# Fitting a minibinder to the loops of a Shewanella acetyltransferase

The surface covered by this 64-residue minibinder consisted mostly of neighbouring loops on an acetyltransferase from Shewanella, bordered by a helix and a short strand. It offered exposed backbone for hydrogen bonding among aromatic, aliphatic and polar side chains.

Target sequence: MQAKVYIIGSSGHAKVVIDAIEAEANYQIAGLLDDFKMVGETTLGYPVIGDLTCISSLAILTEPEPVNLFIAVGDNFNRRAIAEKINAMGQKVNYIRVLHPKASISKYTNIGYGSIVMANATLAPEVQIGSHTIINHNASVDHDSILAAFCSIAPGAVLSGNVHLGELTAIGTGSNIIEKTTVGHNSVIGAGATVTHSIDDNQLAIGCPAKAIKIRAMGEKYLK

Starting binder: MDPEAAFANLSEDMQEWVRSTAATFRRLQERRGEPIDDEAADRYFRARLGPDVPPEVGRWVLRR

This is the structural model for those sequences.
Amino acid sequence: MQAKVYIIGSSGHAKVVIDAIEAEANYQIAGLLDDFKMVGETTLGYPVIGDLTCISSLAILTEPEPVNLFIAVGDNFNRRAIAEKINAMGQKVNYIRVLHPKASISKYTNIGYGSIVMANATLAPEVQIGSHTIINHNASVDHDSILAAFCSIAPGAVLSGNVHLGELTAIGTGSNIIEKTTVGHNSVIGAGATVTHSIDDNQLAIGCPAKAIKIRAMGEKYLK
Amino acid sequence: MDPEAAFANLSEDMQEWVRSTAATFRRLQERRGEPIDDEAADRYFRARLGPDVPPEVGRWVLRR
Repeated sequence: MQAKVYIIGSSGHAKVVIDAIEAEANYQIAGLLDDFKMVGETTLGYPVIGDLTCISSLAILTEPEPVNLFIAVGDNFNRRAIAEKINAMGQKVNYIRVLHPKASISKYTNIGYGSIVMANATLAPEVQIGSHTIINHNASVDHDSILAAFCSIAPGAVLSGNVHLGELTAIGTGSNIIEKTTVGHNSVIGAGATVTHSIDDNQLAIGCPAKAIKIRAMGEKYLK
Repeated sequence: MDPEAAFANLSEDMQEWVRSTAATFRRLQERRGEPIDDEAADRYFRARLGPDVPPEVGRWVLRR
């Protein structure tokens, strides 16, 4: 019998998360939790069953086992804010990992809880993926790279070996990061950019070679 | 806060991630010949574990 999981979020990103959870088939999706949608609204047939306050009730029902959760929110800062809100509730929770069966993941790779690896992504040996990080479709992360928590690697992005990303950093669609570079925390690498030198914290960097063009505030929107 | 109690309250999967993160940090420090430094360990854990696990829990695991 599959353990149940509750998905936080009901947007477009939640659709891809649902699809990956179904493909992996480790968990049964028991419902969606969303602070901004009405109970009964559906995403791929799964209903919103309540807001985040339901976690406390669900935790009581699952004792002594934690309630299994996945935060299906694409924006890194918002995903972290939701994790902070949930953790402040003080309930015993488990943030599941979602590893699409069509991903190519080395047995020497370590992946933090709450993270997702989508179809056709490749994770090379000795990669460390921090908690609550998104490795999107066709993304590639090469050997010895270390991604902090709440990062996102957009579809088709390529990170070479020994790349380090700080917390909350988003790597844009189809961008390339050469080996032995660092992108700081809360930075955004624009779609199609080629990073050839390290990028500091709190930067928006674009182009080939990528140049920092703007300092980003914490929580600044970067998804349309 | 009691780091042992906080660790015990984590799910088994989250406990394993904390252990794996600590093992990686230890391996990096050994390779560099550097002693374990609490401030460096806390920065490392904070960056990888996020808000779900206080860094003192990671330090407690590291020193076991």

All structures here were computed rather than measured, as was every verdict on whether binding improved, worsened or stayed level. Each variant was built on and compared with the best design so far, called the reference.

## Helix 3 against the target's S131 loop

Once the binder swap R48L was made, the predicted interaction with the target was greatly strengthened. In helix 3, the arginine had held the target's S131 through backbone hydrogen bonding. Leucine kept the backbone pairing and added packing against the target's I146, suggesting that a nonpolar side chain suited this spot. Elsewhere, the binder's T21 gained a hydrogen bond to the target's N110, while S11 let go of the target's N94. This variant became the reference.

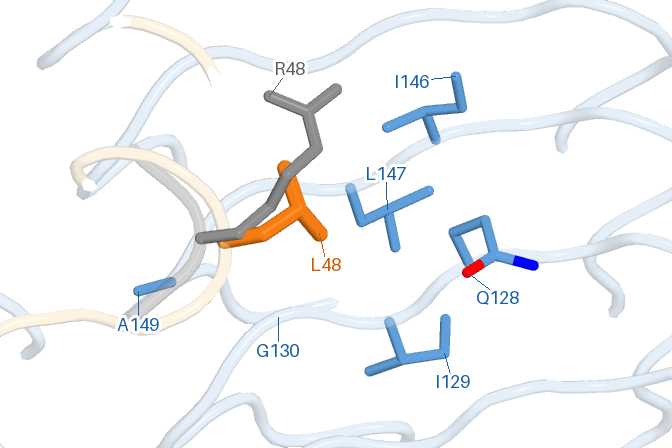
R48L near the target's G130, I146 and A149, with the old side chain gray, the new one orange and target residues blue. These views use one predicted model apiece and draw its polar contacts as dashes; the text follows the consensus of the predictions, so the two can differ.

As I read the prediction, L48K was a large loss for binding. Where leucine had rested against the target's I146, the lysine variant could not be placed reliably at all. A charge probably sat poorly beside that nonpolar residue, although charge alone could not be the whole story, since arginine had allowed a defined interface.

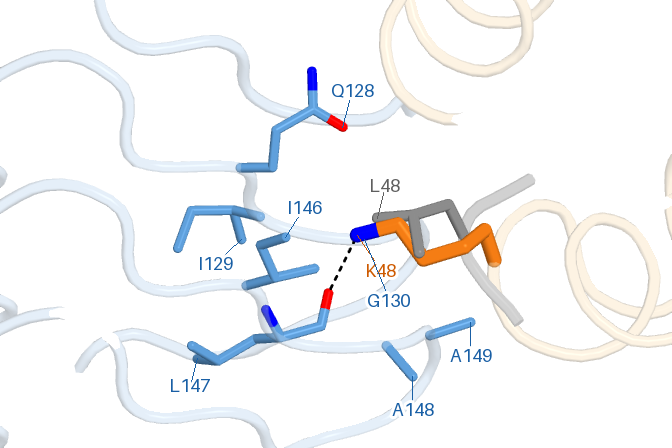
L48K with the target's Q128, G130, I146 and A149.

Following L48N and D52Q, the target was predicted to be bound far more weakly than by the reference. Asparagine only grazed the target, losing leucine's packing and backbone pairing. In the loop after helix 3, glutamine traded aspartate's hydrogen bonds with the target's N87 and H132 for a bond to the backbone of V93. The binder shifted, and its A47 lost a backbone link to the target's A149. Either swap could have been responsible.

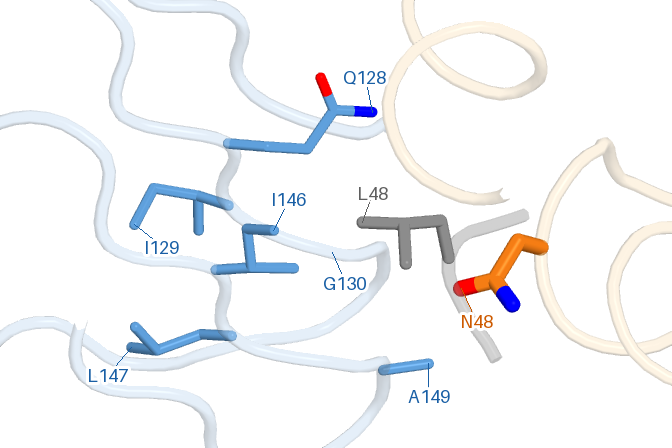
L48N with the target's Q128, G130, I146 and A149.

## Helix 2 and the target's N110 loop

With W17Y and T24I introduced in helix 2, the binder's modelled affinity rose. Tryptophan had lain against the target's G112, Y113 and S131. Tyrosine covered the stretch from N110 to Y113 and hydrogen-bonded to the backbone of I129, a plausible advantage for a ring tipped with a hydroxyl. Isoleucine gave up threonine's hydrogen bond to the target's Q128 and leaned on N110 instead.

The binder's S11 also regained the target's N94, while L48 lost its packing with the target's I146. Neither swap could be credited alone, and both joined R48L in the new reference.

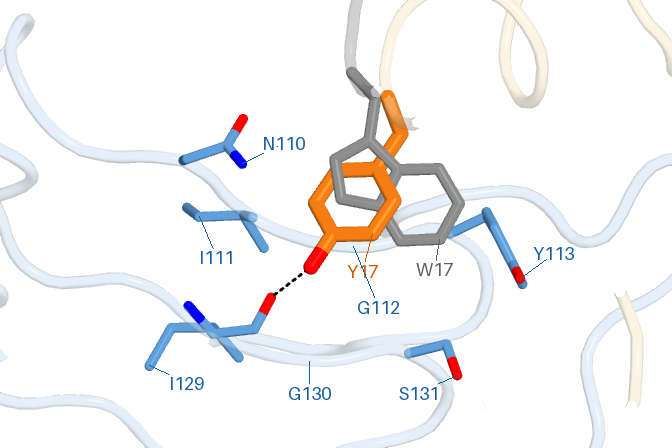
W17Y beside the target's N110 to Y113 and I129 to S131.

## Along the helices and into the binder's loop

Once E39A was made, the computed interaction stayed about as strong as in the reference. Neither glutamate nor alanine made lasting contact with the target from this part of helix 3, which probably explained why the charge was dispensable. The swap was not kept.

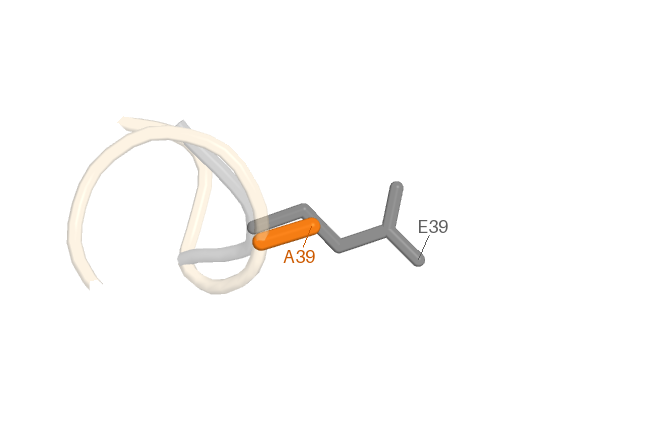
E39A, with no target residue near enough to be drawn.

By my reading, R31V with L48V was a predicted loss for binding. Valine at 31, in helix 2, removed a salt bridge to the target's E126. The shorter, branched side chain at 48 kept its backbone paired with the target's S131 but rested against Q128 instead of G130. The binder's S11 and M14 lost contacts too. The missing charge, the altered fit or both may have mattered, and the reference stood.

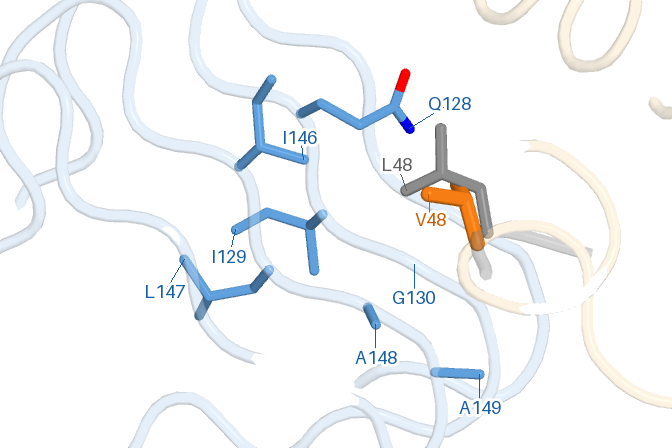
L48V among the target's Q128, G130, I146 and A149.

Following V53L, the target was expected to be bound less well than by the reference. Valine, in the loop after helix 3, had nestled against the target's Y113, whereas leucine only brushed it. Both are hydrophobic, so shape seemed to matter more here than added bulk.

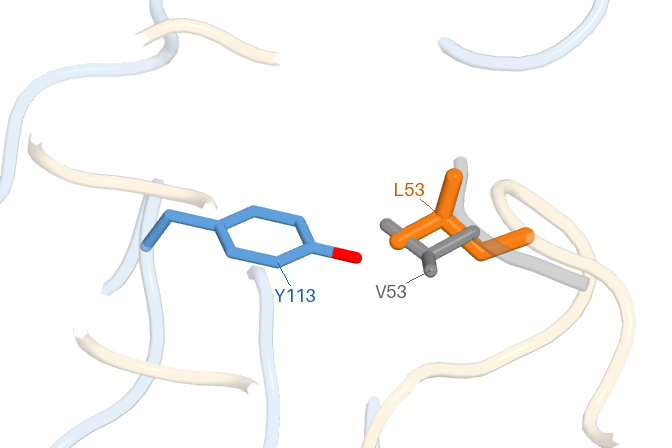
V53L next to the target's Y113.

With D52T introduced in the same loop, predicted affinity held roughly steady. Aspartate had hydrogen-bonded to the target's N87 and H132 and touched Y95 and Y113, while threonine retained only the Y95 packing. Those hydrogen bonds apparently added little net benefit, perhaps because pulling a carboxylate out of water is costly. The reference kept D52.

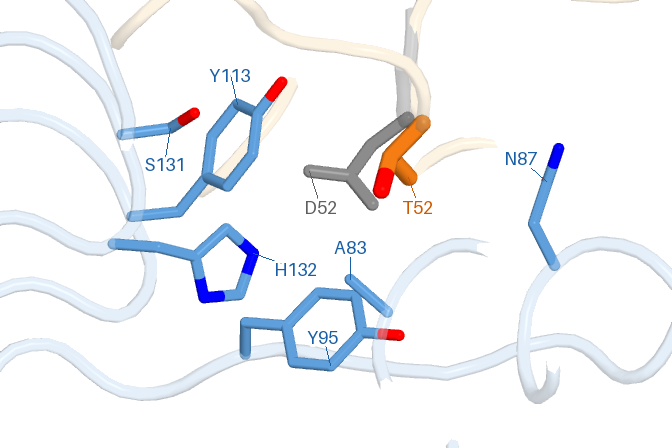
D52T with the target's N87, Y95, Y113 and H132.

## The contact face of helix 2

Once Y17D was made, the modelled interaction was badly undermined. Aspartate formed a salt bridge with the target's R97 and a hydrogen bond to the backbone of Y113, but gave up tyrosine's coverage of N110 to G112 and its bond to I129. The binder's S20 and T21 also lost their hydrogen bonds to the target's N110. New polar contacts seemed a poor substitute for a broad aromatic ring.

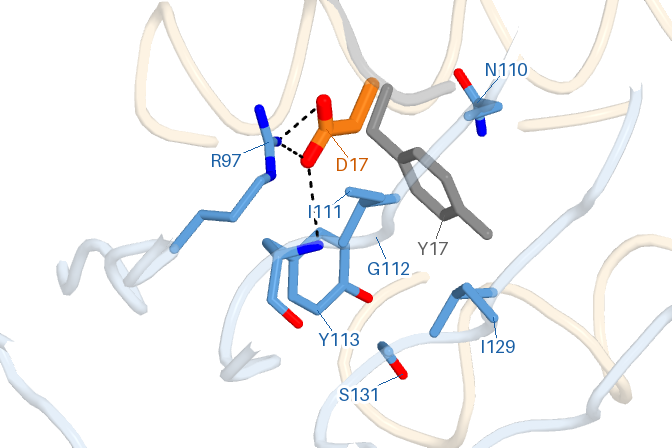
Y17D with the target's R97, N110, Y113 and I129.

To my eye, S20E with I24A made little difference to predicted binding. Glutamate lost serine's hydrogen bond to the target's N110, and alanine lost isoleucine's packing there. Further along the helix, the binder's R27 and R31 gained salt bridges to the target's E126 and D144, respectively, which may have compensated. Neither swap was carried forward.

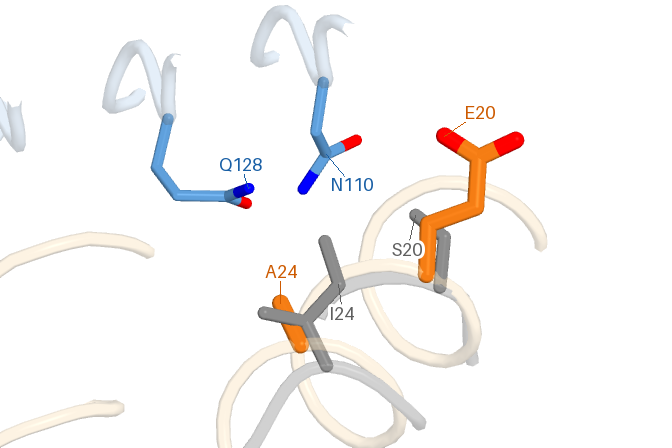
I24A and S20E beside the target's N110 and Q128.

## Helix 3 and the residues around it

Following R31K and G50L, the target was predicted to be bound far less well than by the reference. No reliable bound arrangement emerged. Previously, R31 had paired with the target's E126, and G50, just past helix 3, had skimmed the target's S131 and A149. Lysine preserved the charge, whereas leucine might have crowded the interface or resisted a turn that glycine allowed, but the swaps were not tested separately.

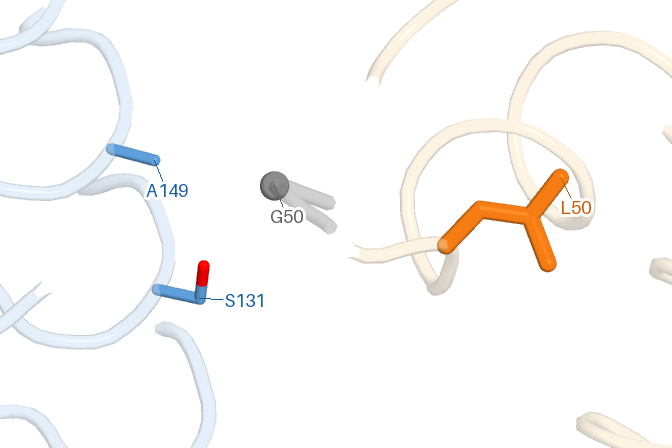
G50L laid onto the earlier design's pose, near the target's S131 and A149.

With A47E and V53Y introduced, computed affinity fell. Glutamate, in helix 3, kept the backbone bond to the target's A149, added packing against A148 and H164, and hydrogen-bonded to H164. Tyrosine rested on the target's Y113, as valine had. These local contacts did not explain the decline, though the binder's P51 losing touch with the target's E84 and F150 may have contributed.

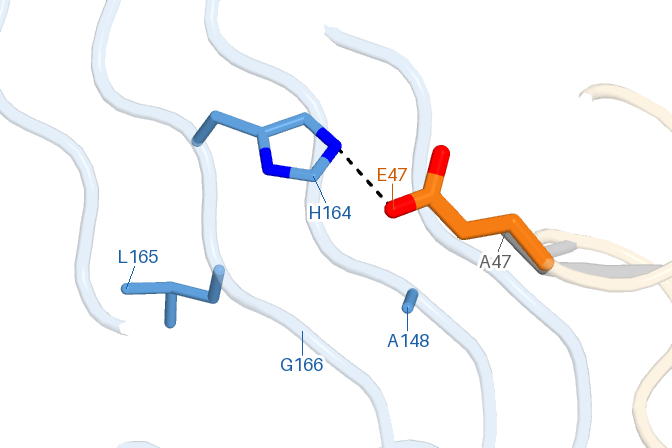
A47E near the target's A148, H164, L165 and G166.

Once I24L and Y44Q were made, the predicted interaction was severely weakened. Leucine moved the packing at 24 from the target's N110 to Q128. In helix 3, Y44 had both lain against Q128 and hydrogen-bonded to it, while glutamine found no stable partner. The binder's L48 and V53 also lost packing against the target's G130 and Y113, respectively. The ring may have helped seat the helix, but its role could not be separated from the change at 24.

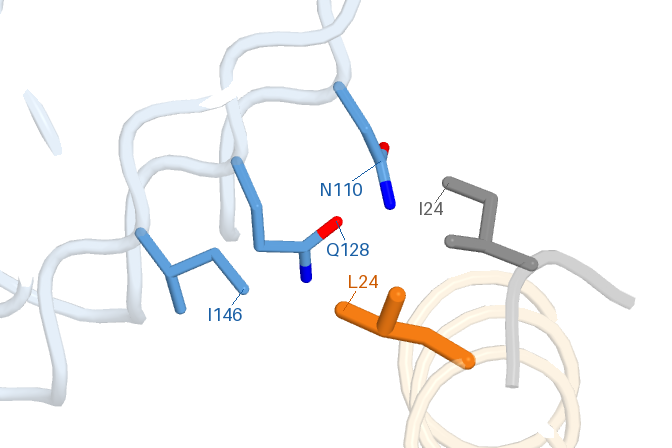
I24L with the target's N110, Q128 and I146.

As I saw it, L10W with L49I was a heavy loss for modelled binding. Loop position 10 only grazed the target's K92 with either side chain. At the end of helix 3, I49 kept the backbone hydrogen bond to the target's S131 but replaced the bond to Y113 with packing. The binder's R46 also came near the target's like-charged R80, and P51 left the target's F150. Isoleucine branches close to the backbone and may have disturbed the helix, though the tryptophan could also have contributed.

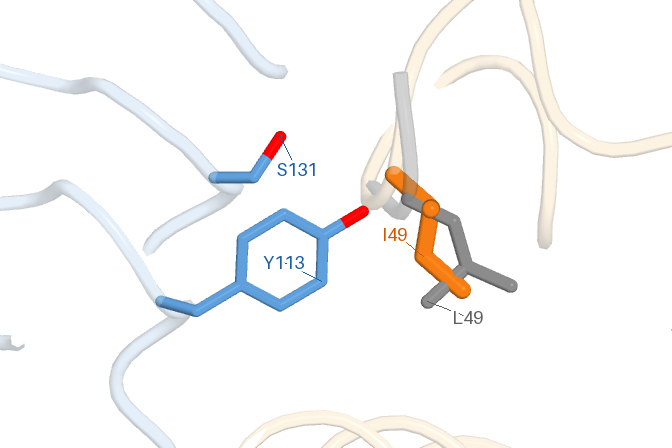
L49I beside the target's Y113 and S131.

Following L49F, the target was expected to be bound about as well as by the reference. Phenylalanine preserved leucine's backbone hydrogen bonds to the target's Y113 and S131, consistent with a position that met the target mainly through its main chain. The reference kept leucine.

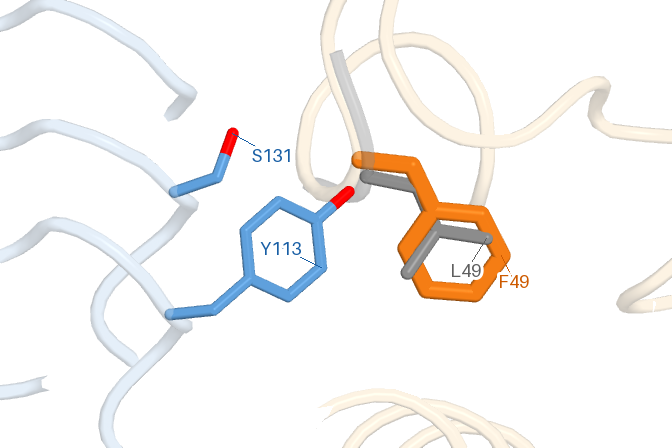
L49F beside the target's Y113 and S131.

## The interface as a whole

The best design carried W17Y, T24I and R48L, and was predicted to bind far better than the starting binder.

Final binder: MDPEAAFANLSEDMQEYVRSTAAIFRRLQERRGEPIDDEAADRYFRALLGPDVPPEVGRWVLRR

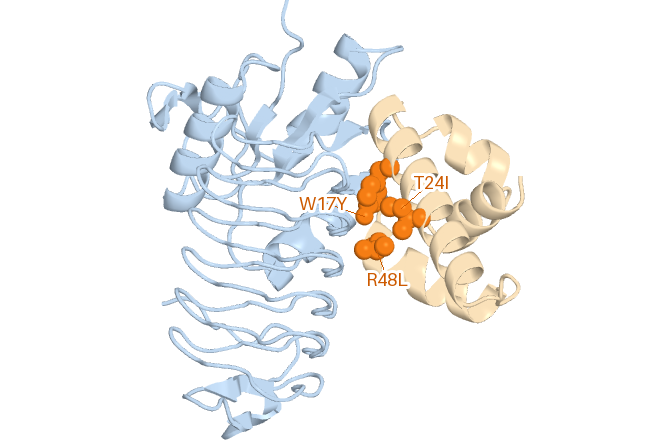
The final complex, with the target pale blue, the binder pale orange and the side chains changed by W17Y, T24I and R48L as orange spheres.

The predictions favored a binder whose backbone at 47 to 49 hydrogen-bonded to the target's A149, S131 and Y113, with leucine at 48 and an aromatic ring at 17 lying across the target's N110 loop. Valine suited position 53, against the target's Y113. The best design also kept R31 paired with the target's E126, Y44 on the target's Q128, glycine at 50 and P51 against the target's helix and F150, although none of these was tested alone. Positions 39 and 52 tolerated the swaps tried, as did 20 and 24 together, and 49 accepted phenylalanine.

The predictions argued most directly against a positive charge at 48, aspartate at 17 and leucine at 53. Paired swaps also cast doubt on shorter side chains at 48, isoleucine at 49 and bulk at 50. Overall, they favored well-fitted packing around an intact backbone pairing over simply adding polar contacts.